Designing an antibody against a cystatin domain-containing protein

The target is a cystatin domain-containing protein from Emiliania huxleyi, and the binder is an antibody Fv. Every structure and outcome here comes from computation, not measurement.

Target sequence: MPGGLRSLDPADARLAEVVAEVYQTQALERATQASGRNGMLTSRPTVVEAASQVVAGTNYFVKLRLASGEYAHARIYDHFGSVTLTAVQVAKSEADPLKYF

Starting design: VH: DVQLQESGPSLVKPSQTLSLTCSVTGDSITSDAWSWIRKFPGNRLEYMGYVYNEENIYYNPSLKSRISITRDTSKNQYYLDLNSVTTEDTATYYCANGGLKYWGQGTLVTVSA VL: DIVLTQSPATLSVTPGNSVSLSCRASQSFYSPVHWYQQKSHESPRLLIKATPLLMSGIPSRFSGSGSGTDFTLSINSVETEDFGMYFCQQHHEPLYTFGGGTKLEIK

Structure prediction before any mutation:
Amino acid sequence: MPGGLRSLDPADARLAEVVAEVYQTQALERATQASGRNGMLTSRPTVVEAASQVVAGTNYFVKLRLASGEYAHARIYDHFGSVTLTAVQVAKSEADPLKYF
Amino acid sequence: DVQLQESGPSLVKPSQTLSLTCSVTGDSITSDAWSWIRKFPGNRLEYMGYVYNEENIYYNPSLKSRISITRDTSKNQYYLDLNSVTTEDTATYYCANGGLKYWGQGTLVTVSA
Amino acid sequence: DIVLTQSPATLSVTPGNSVSLSCRASQSFYSPVHWYQQKSHESPRLLIKATPLLMSGIPSRFSGSGSGTDFTLSINSVETEDFGMYFCQQHHEPLYTFGGGTKLEIK
């Protein structure tokens, strides 16, 4: 069974690496475009809030401020260095609570 | 630099247990997860599973009844045991880290009567 | 299981020409597949962890692209050292799976 969701420091070093990877590979851009949000990622997003879940690896749940100024929530799976963006929720506000999804 | 080396028998009889060792140098095995992958004749690769620690082990569902992956942190080694082998288990076996970045050289194991 | 279908099975090319290798997934991903090269009597070598991220020491003539279910490894100006097998690998979920491979050989 997956572990519980725990709050994580937005400045966490590993989290910074996994977010950079999903940005650099354009996975985030593709996910936001798939939801009709184009031009959101002209520069790296900023991690505003984060949580993690221990599974067979780590699921990161992150609140991102995108280059556009809009917010998105992302789920990023990190299996011991193999990183994949698994889900994105677009059109979020800063105040929208970060939850499991 | 992390280096991995497989060792074990090159010939195993059907119904026996295939047992391999991976020796890891250049890092502690406690710092990563450690995988076994095999390549069949005809170039098909199959992920077999990993060990991270005794509470976090993954097995390919197709092998689950026959496979065991364990580690010995004092020797900086981890192991593959595959029970009840058949000729269909003939393959080159590789050890690798969890991210599949560092690989051993591979060892051919032939299952033959 | 997530199935990766690579095509063609064999690709014959004259050195200096450019090629593209295809990997099609049975389900859609946002993150691209990983690509491995394997030469005779060697272990697989990770080329691209995620496009455009090349592994250290991999020439810039290699690139990966694709979205959804269709992914491509491109090699601009193939060199003789590039001949061998190429595999794609999905890392979307824990039973990692590999494509059946494409053999790149001299024409």
């Amino acid at each position: 069974m997956p572990g519980g969701l725990r709050s994580l420091d937005p400045a966490d070093a590993r989290l910074a690496e996994v977010v950079a990877e999903v940005y650099q590979t354009q996975a985030l851009e593709r996910a936001t475009q798939a939801s009709g949000r184009n031009g959101m990622l002209t520069s790296r997003p900023t991690v505003v809030e984060a949580a993690s879940q221990v599974v067979a690896g780590t699921n990161y749940f992150v609140k991102l401020r995108l280059a556009s100024g809009e917010y998105a929530h992302a789920r990023i799976y990190d299996h011991f260095g193999s990183v994949t963006l698994t889900a994105v929720q677009v059109a979020k506000s800063e105040a929208d609570p970060l939850k499991y999804f | 630099d992390v280096q991995l080396q497989e060792s074990g028998p090159s010939l195993v009889k059907p119904s026996q247990t295939l047992s391999l060792t991976c020796s890891v140098t250049g890092d502690s095995i406690t710092s990563d997860a450690w995988s076994w992958i095999r390549k069949f004749p005809g170039n098909r690769l199959e992920y077999m599973g990993y060990v991270y620690n005794e509470e976090n082990i993954y097995y390919n569902p197709s092998l689950k009844s026959r496979i065991s992956i364990t580690r010995d942190t004092s020797k900086n080694q981890y192991y593959l045991d595959l029970n009840s082998v058949t000729t269909e288990d003939t393959a080159t076996y590789y050890c690798a880290n969890g991210g599949l970045k560092y690989w051993g050289q591979g060892t051919l194991v032939t299952v033959s009567a | 299981d997530i199935v990766l279908t690579q095509s063609p099975a064999t690709l014959s090319v004259t050195p200096g020409n450019s090629v593209s290798l295809s990997c099609r997934a049975s389900q859609s991903f946002y993150s691209p597949v990983h690509w491995y090269q394997q030469k005779s009597h060697e272990s697989p070598r990770l080329l691209i962890k995620a496009t455009p991220l090349l592994m250290s020491g991999i020439p810039s003539r290699f690139s990966g692209s694709g979205s959804g279910t269709d992914f491509t490894l491109s090699i601009n100006s193939v060199e003789t050292e590039d001949f061998g097998m190429y595999f794609c690998q999905q890392h979307h979920e824990p039973l990692y799976t590999f494509g059946g491979g494409t053999k790149l050989e001299i024409k």

Numbering runs sequentially along each chain rather than following an antibody scheme.

The starting design spans a helix, strands and a loop of the target. Heavy-chain Ala33, Tyr50 and Tyr52 gather around the target's loop residue Phe80. Light-chain Tyr30, Pro32, Ala50 and Leu53 lie along the helix, where light-chain Lys49 forms a salt bridge with target Glu21. Light-chain Ser31, His91 and Tyr96 hydrogen-bond to the strands at target Leu85, Val83 and His79, respectively. This design is the first lead.

1. Problem: Should light-chain His91Arg be avoided? Solution: Yes, predicted binding drops. The CDR-L3 histidine hydrogen-bonds to the backbone of target Val83, whereas arginine leaves the complex without a reliable pose. The longer, charged side chain may fit poorly in these surroundings.

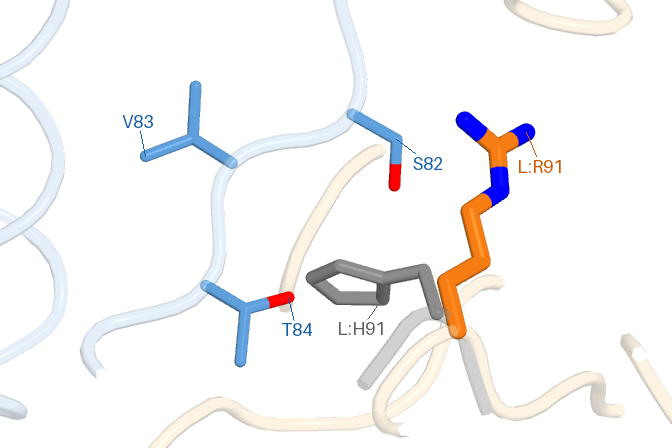
Light-chain His91Arg is shown near target Ser82, Val83 and Thr84, with the old side chain gray, the new one orange and the target's residues blue. These views use one predicted model apiece and draw its polar contacts as dashes; only those that persist from model to model count as bonds in the text.

2. Problem: Is light-chain Pro94His an upgrade over the current lead? Solution: No, it is a large predicted downgrade, and the pose becomes uncertain. This CDR-L3 proline has no lasting contact with the target, so lost contacts cannot explain the result.

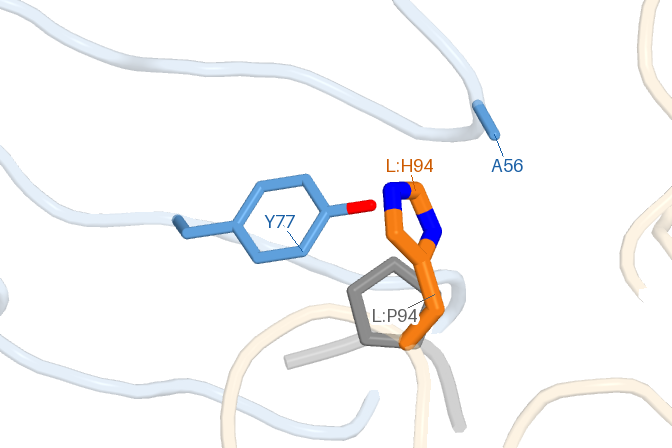
Light-chain Pro94His is shown near target Ala56 and Tyr77.

3. Problem: If the binder carried light-chain His34Gln and Lys49Asn, would binding get stronger? Solution: No, it is predicted to weaken greatly, with no dependable pose. His34 in CDR-L1 only grazes target Ser82, but framework Lys49 pairs with target Glu21 and hydrogen-bonds to the target's Gly81 backbone. A short, neutral asparagine cannot keep the salt bridge, though either substitution could be responsible.

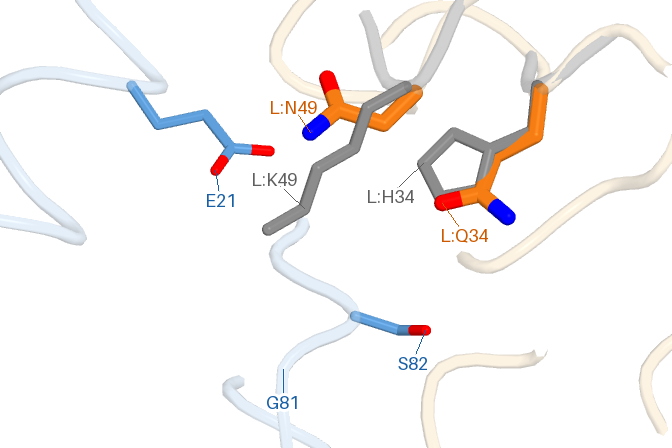
Light-chain Lys49Asn and His34Gln are laid onto the earlier pose, near target Glu21, Gly81 and Ser82.

4. Problem: Should heavy-chain Tyr50Lys and Tyr52Lys with light-chain Tyr30Asn be avoided? Solution: Yes, predicted binding drops sharply, and no convincing pose emerges. The two CDR-H2 tyrosines cover target His79 and Phe80, while the CDR-L1 tyrosine rests on target Ala27, Ala31 and Leu85. Replacing three rings with charged or small polar groups probably strips away too much packing surface.

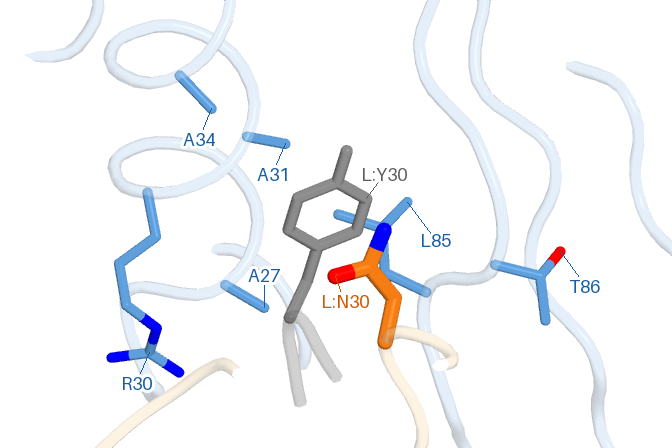
Light-chain Tyr30Asn is laid onto the earlier pose, near target Ala27, Arg30, Ala31, Ala34 and Leu85.

5. Problem: Is heavy-chain Asn56Phe with light-chain Met55Ala and Pro94Asp an upgrade? Solution: Yes, it is a predicted upgrade, and all three enter the current lead. In CDR-H2, asparagine only skims the target, whereas phenylalanine packs against the nonpolar loop residues Val55 and Ala56. Heavy-chain Tyr50 and Tyr52 also reach target Ala56, and heavy-chain Asp32 meets target Phe80, although light-chain Ser31 loses its hydrogen bond. Light-chain position 55 stays out of contact, and Asp94 just brushes target Tyr77. The added hydrophobic packing is a plausible cause, but no variant isolates it.

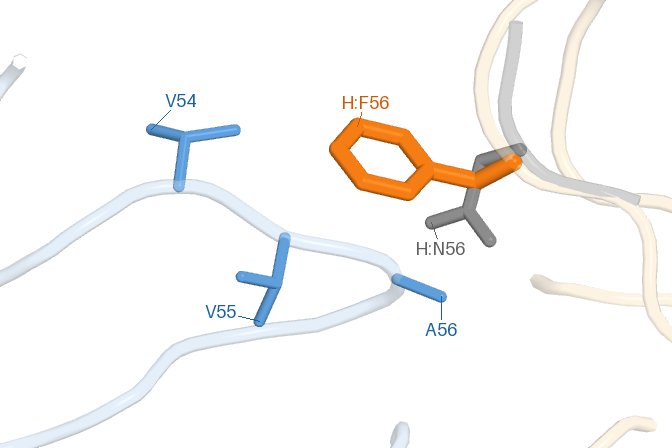
Heavy-chain Asn56Phe is shown near target Val54, Val55 and Ala56, with the old binder laid onto the new pose.

6. Problem: If the binder carried light-chain Val33Thr and Asp94His, would binding get stronger? Solution: Yes, it is predicted to get much stronger, and both are kept. Position 33 in CDR-L1 has no steady target contact, and His94, like the aspartate, only grazes target Tyr77. Any effect seems indirect: light-chain Ser31 regains its bond to the target's Leu85 backbone and light-chain His91 packs on target Ser82, while light-chain Tyr96 loses its bond to target His79. Given trial 2, the value of His94 appears to depend on its surroundings.

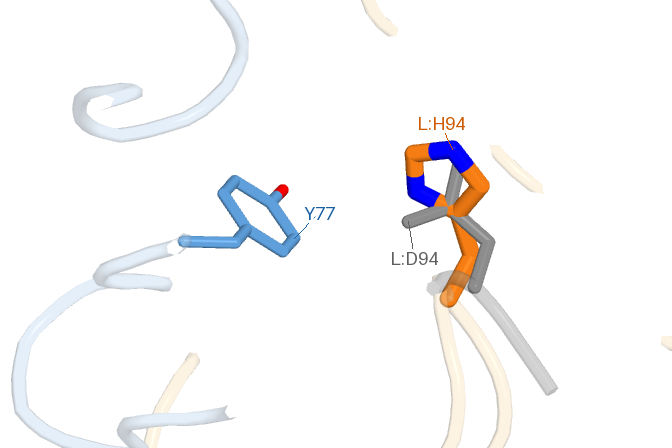
Light-chain Asp94His is shown near target Tyr77.

7. Problem: Should light-chain Thr51Ser be avoided? Solution: Yes, predicted binding drops steeply. Both side chains at this CDR-L2 position make only glancing contact with target Thr25. Farther away, heavy-chain Tyr50 and Tyr52 leave target Ala56, and heavy-chain Asp32 leaves target Phe80. The missing methyl group may help seat the binder, but the local contacts offer no explanation.

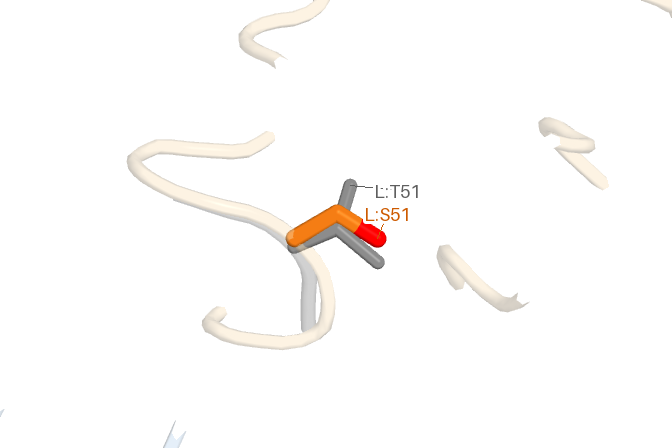
Light-chain Thr51Ser is shown, with no target residue close enough to draw.

8. Problem: Is light-chain Tyr96Phe an upgrade over the current lead? Solution: Yes, it is a predicted upgrade and is carried forward. Either ring in CDR-L3 packs against target His79 and Ser82. The tyrosine's hydrogen bond to the target disappeared in trial 6, so dropping its hydroxyl may spare the cost of burying an unpaired polar group.

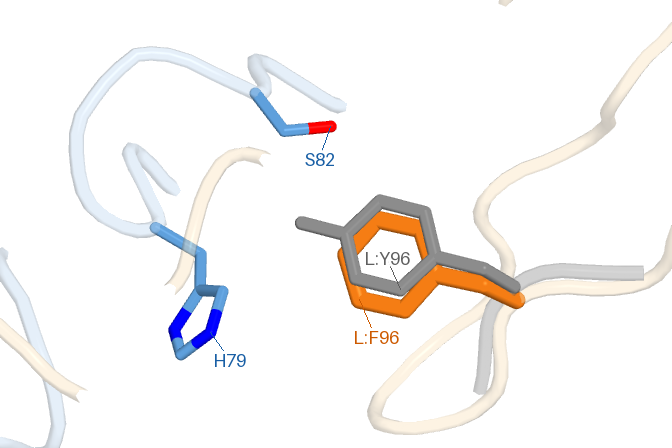
Light-chain Tyr96Phe is shown near target His79 and Ser82.

9. Problem: If the binder carried heavy-chain Ile57Thr and light-chain His91Arg, would binding get stronger? Solution: No, it is expected to weaken greatly. Heavy-chain position 57 makes no steady contact either way. Light-chain His91 now nestles against target His79, Ser82 and Thr84 and hydrogen-bonds to Ser82. Arginine instead reaches target Tyr77 and bonds to Thr84, while heavy-chain contacts with target Val55 and Ala56 thin out, suggesting a disturbed fit.

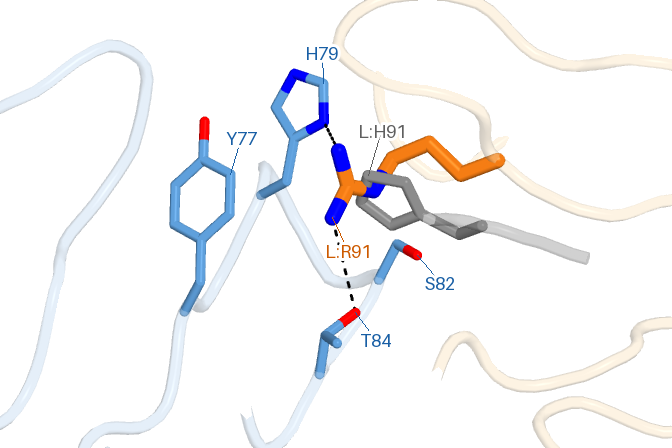
Light-chain His91Arg is shown near target Tyr77, His79, Ser82 and Thr84.

10. Problem: Should light-chain Phe29Gly with His92Tyr be avoided? Solution: Yes, predicted binding falls a long way, and the pose is unreliable. Phe29 in CDR-L1 merely brushes target Arg30, and His92 in CDR-L3 has no steady contact. The loops may change shape, but the contacts do not identify a cause.

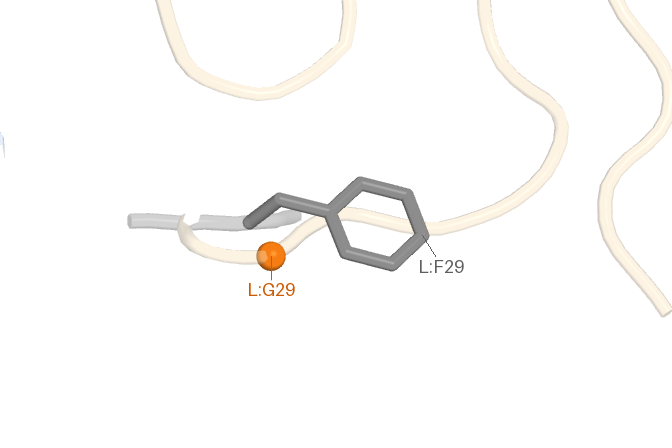
Light-chain Phe29Gly is shown, with no target residue close enough to draw.

11. Problem: Is heavy-chain Asp32Asn with light-chain His91Lys and His94Asp an upgrade? Solution: No, it is a large predicted downgrade. Asn32 in CDR-H1 still touches target Phe80. Lys91 keeps the bond to target Ser82 but loses the ring's packing, and Asp94 trades packing on target Tyr77 for a hydrogen bond. Light-chain Ser31 also lets go of target Thr84 and Leu85. Together, these polar contacts seem a poor replacement for close packing.

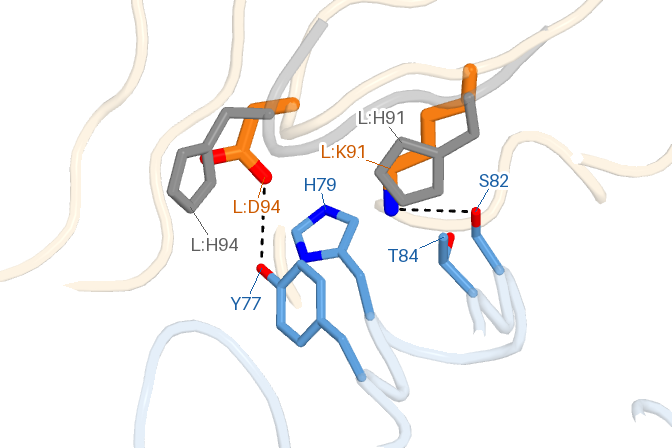
Light-chain His91Lys and His94Asp are shown near target Tyr77, His79, Ser82 and Thr84.

12. Problem: If the current lead carried light-chain His91Arg alone, would binding get stronger? Solution: No, it is predicted to weaken greatly. Arginine bonds to the target's His79 backbone and touches Ser82, but gives up histidine's hydrogen bond to Ser82 and packing on Thr84. Heavy-chain Tyr52 also leaves target Val55 and Ala56. The compact ring appears to suit this site better.

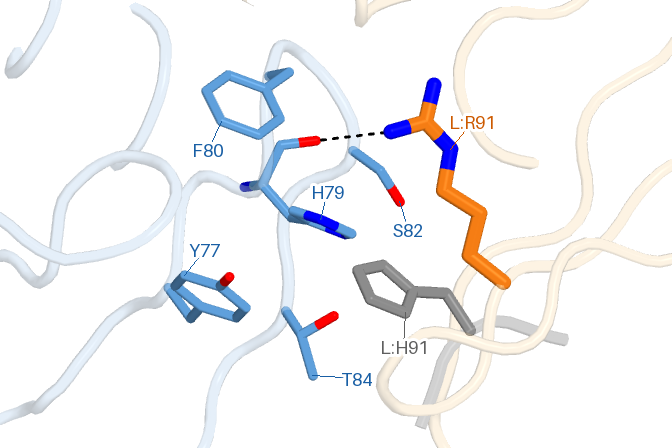
Light-chain His91Arg is shown near target Tyr77, His79, Phe80, Ser82 and Thr84.

13. Problem: Should heavy-chain Gly99Ala be avoided? Solution: Not necessarily; it is predicted to be neutral, and the current lead stays. Where the CDR-H3 glycine only skims the target, alanine packs against Gly81 and Ser82. That gain may be offset by lost backbone hydrogen bonds, from heavy-chain Gly98 to target His79 and from light-chain Tyr30 to target Arg30.

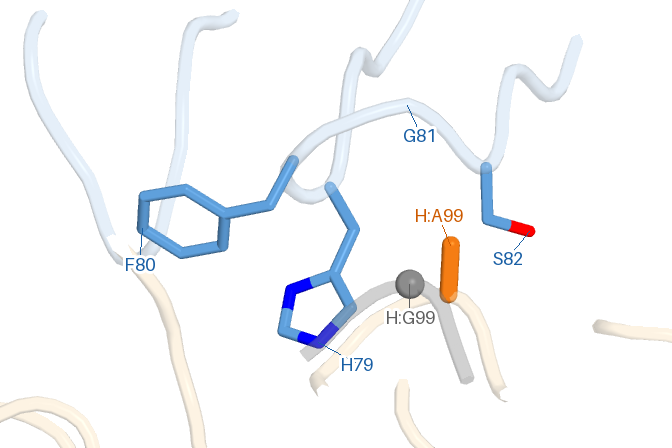
Heavy-chain Gly99Ala is shown near target His79, Phe80, Gly81 and Ser82.

14. Problem: Is light-chain Ser31Glu with His91Arg an upgrade? Solution: No, it is a large predicted downgrade. The small CDR-L1 serine packs on target Thr84 and bonds to the Leu85 backbone, whereas glutamate only grazes Thr84. Arginine repeats its trial 12 contacts, and the pose shifts. Since His91Arg alone fares badly, glutamate's share is unclear.

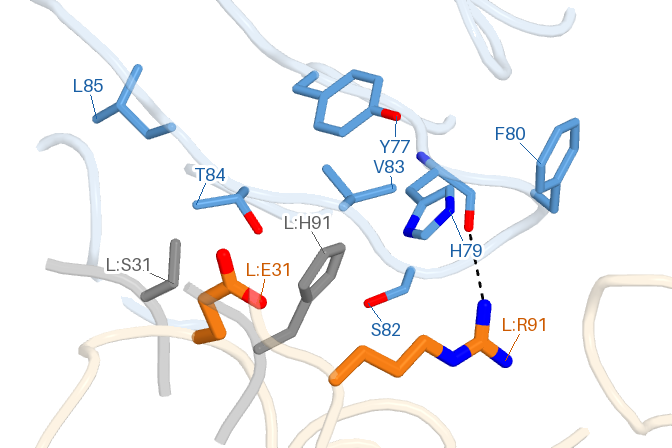
Light-chain His91Arg and Ser31Glu are shown near target Tyr77, His79, Ser82, Thr84 and Leu85.

15. Problem: If the binder carried heavy-chain Gly99Ala with light-chain Phe29Gly and His91Arg, would binding get stronger? Solution: No, predicted binding stays about the same, and none is kept. Ala99 again meets target Gly81 and Ser82, while Gly29 loses the faint contact with target Arg30. Arg91 now packs on target Tyr77, His79 and Ser82 and hydrogen-bonds to both Ser82 and Thr84. The accompanying substitutions may let arginine settle more fully, offsetting lost heavy-chain contacts with target Val55, Ala56 and Phe80.

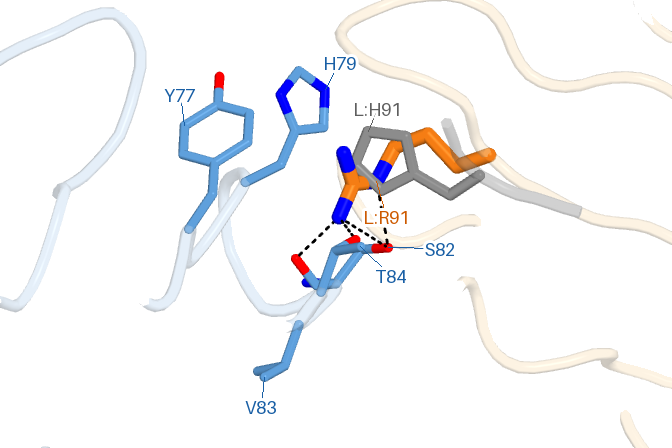
Light-chain His91Arg is shown near target Tyr77, His79, Ser82, Val83 and Thr84.

The best design overall comes from trial 8. It carries heavy-chain Asn56Phe and light-chain Val33Thr, Met55Ala, Pro94His and Tyr96Phe. Its modelled interface is confident, and its predicted binding is far better than the starting design's.

Final design: VH: DVQLQESGPSLVKPSQTLSLTCSVTGDSITSDAWSWIRKFPGNRLEYMGYVYNEEFIYYNPSLKSRISITRDTSKNQYYLDLNSVTTEDTATYYCANGGLKYWGQGTLVTVSA VL: DIVLTQSPATLSVTPGNSVSLSCRASQSFYSPTHWYQQKSHESPRLLIKATPLLASGIPSRFSGSGSGTDFTLSINSVETEDFGMYFCQQHHEHLFTFGGGTKLEIK

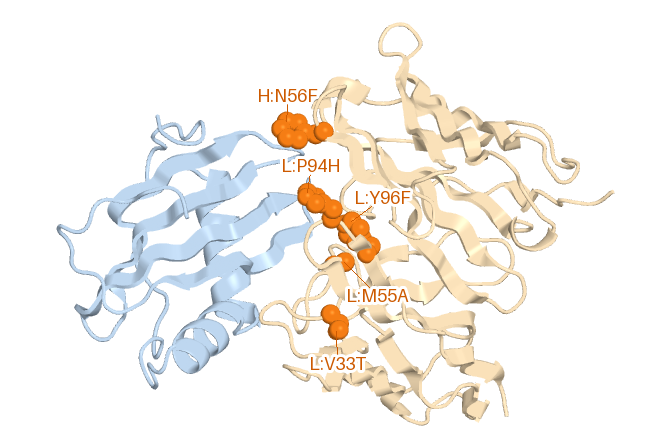
The whole final complex is shown with the target pale blue, the binder pale orange and the side chains that differ from the start as orange spheres.

For this target, the predictions favor aromatic side chains at heavy-chain 50, 52 and 56, covering target Val55, Ala56, His79 and Phe80, and a tyrosine at light-chain 30 against the helix. Along the strands, they favor a light chain with a small hydrogen-bonding serine at 31, a compact polar ring at 91 and a nonpolar ring at 96. Light-chain His94 sits against target Tyr77, but its benefit appears only in combination.

The predictions argue against removing the methyl group of light-chain Thr51, replacing the interface tyrosines together with lysine or asparagine, and changing light-chain His34 and Lys49 together. They also discourage long, positively charged side chains at light-chain 91, where even arginine's most favorable setting only matches the current lead.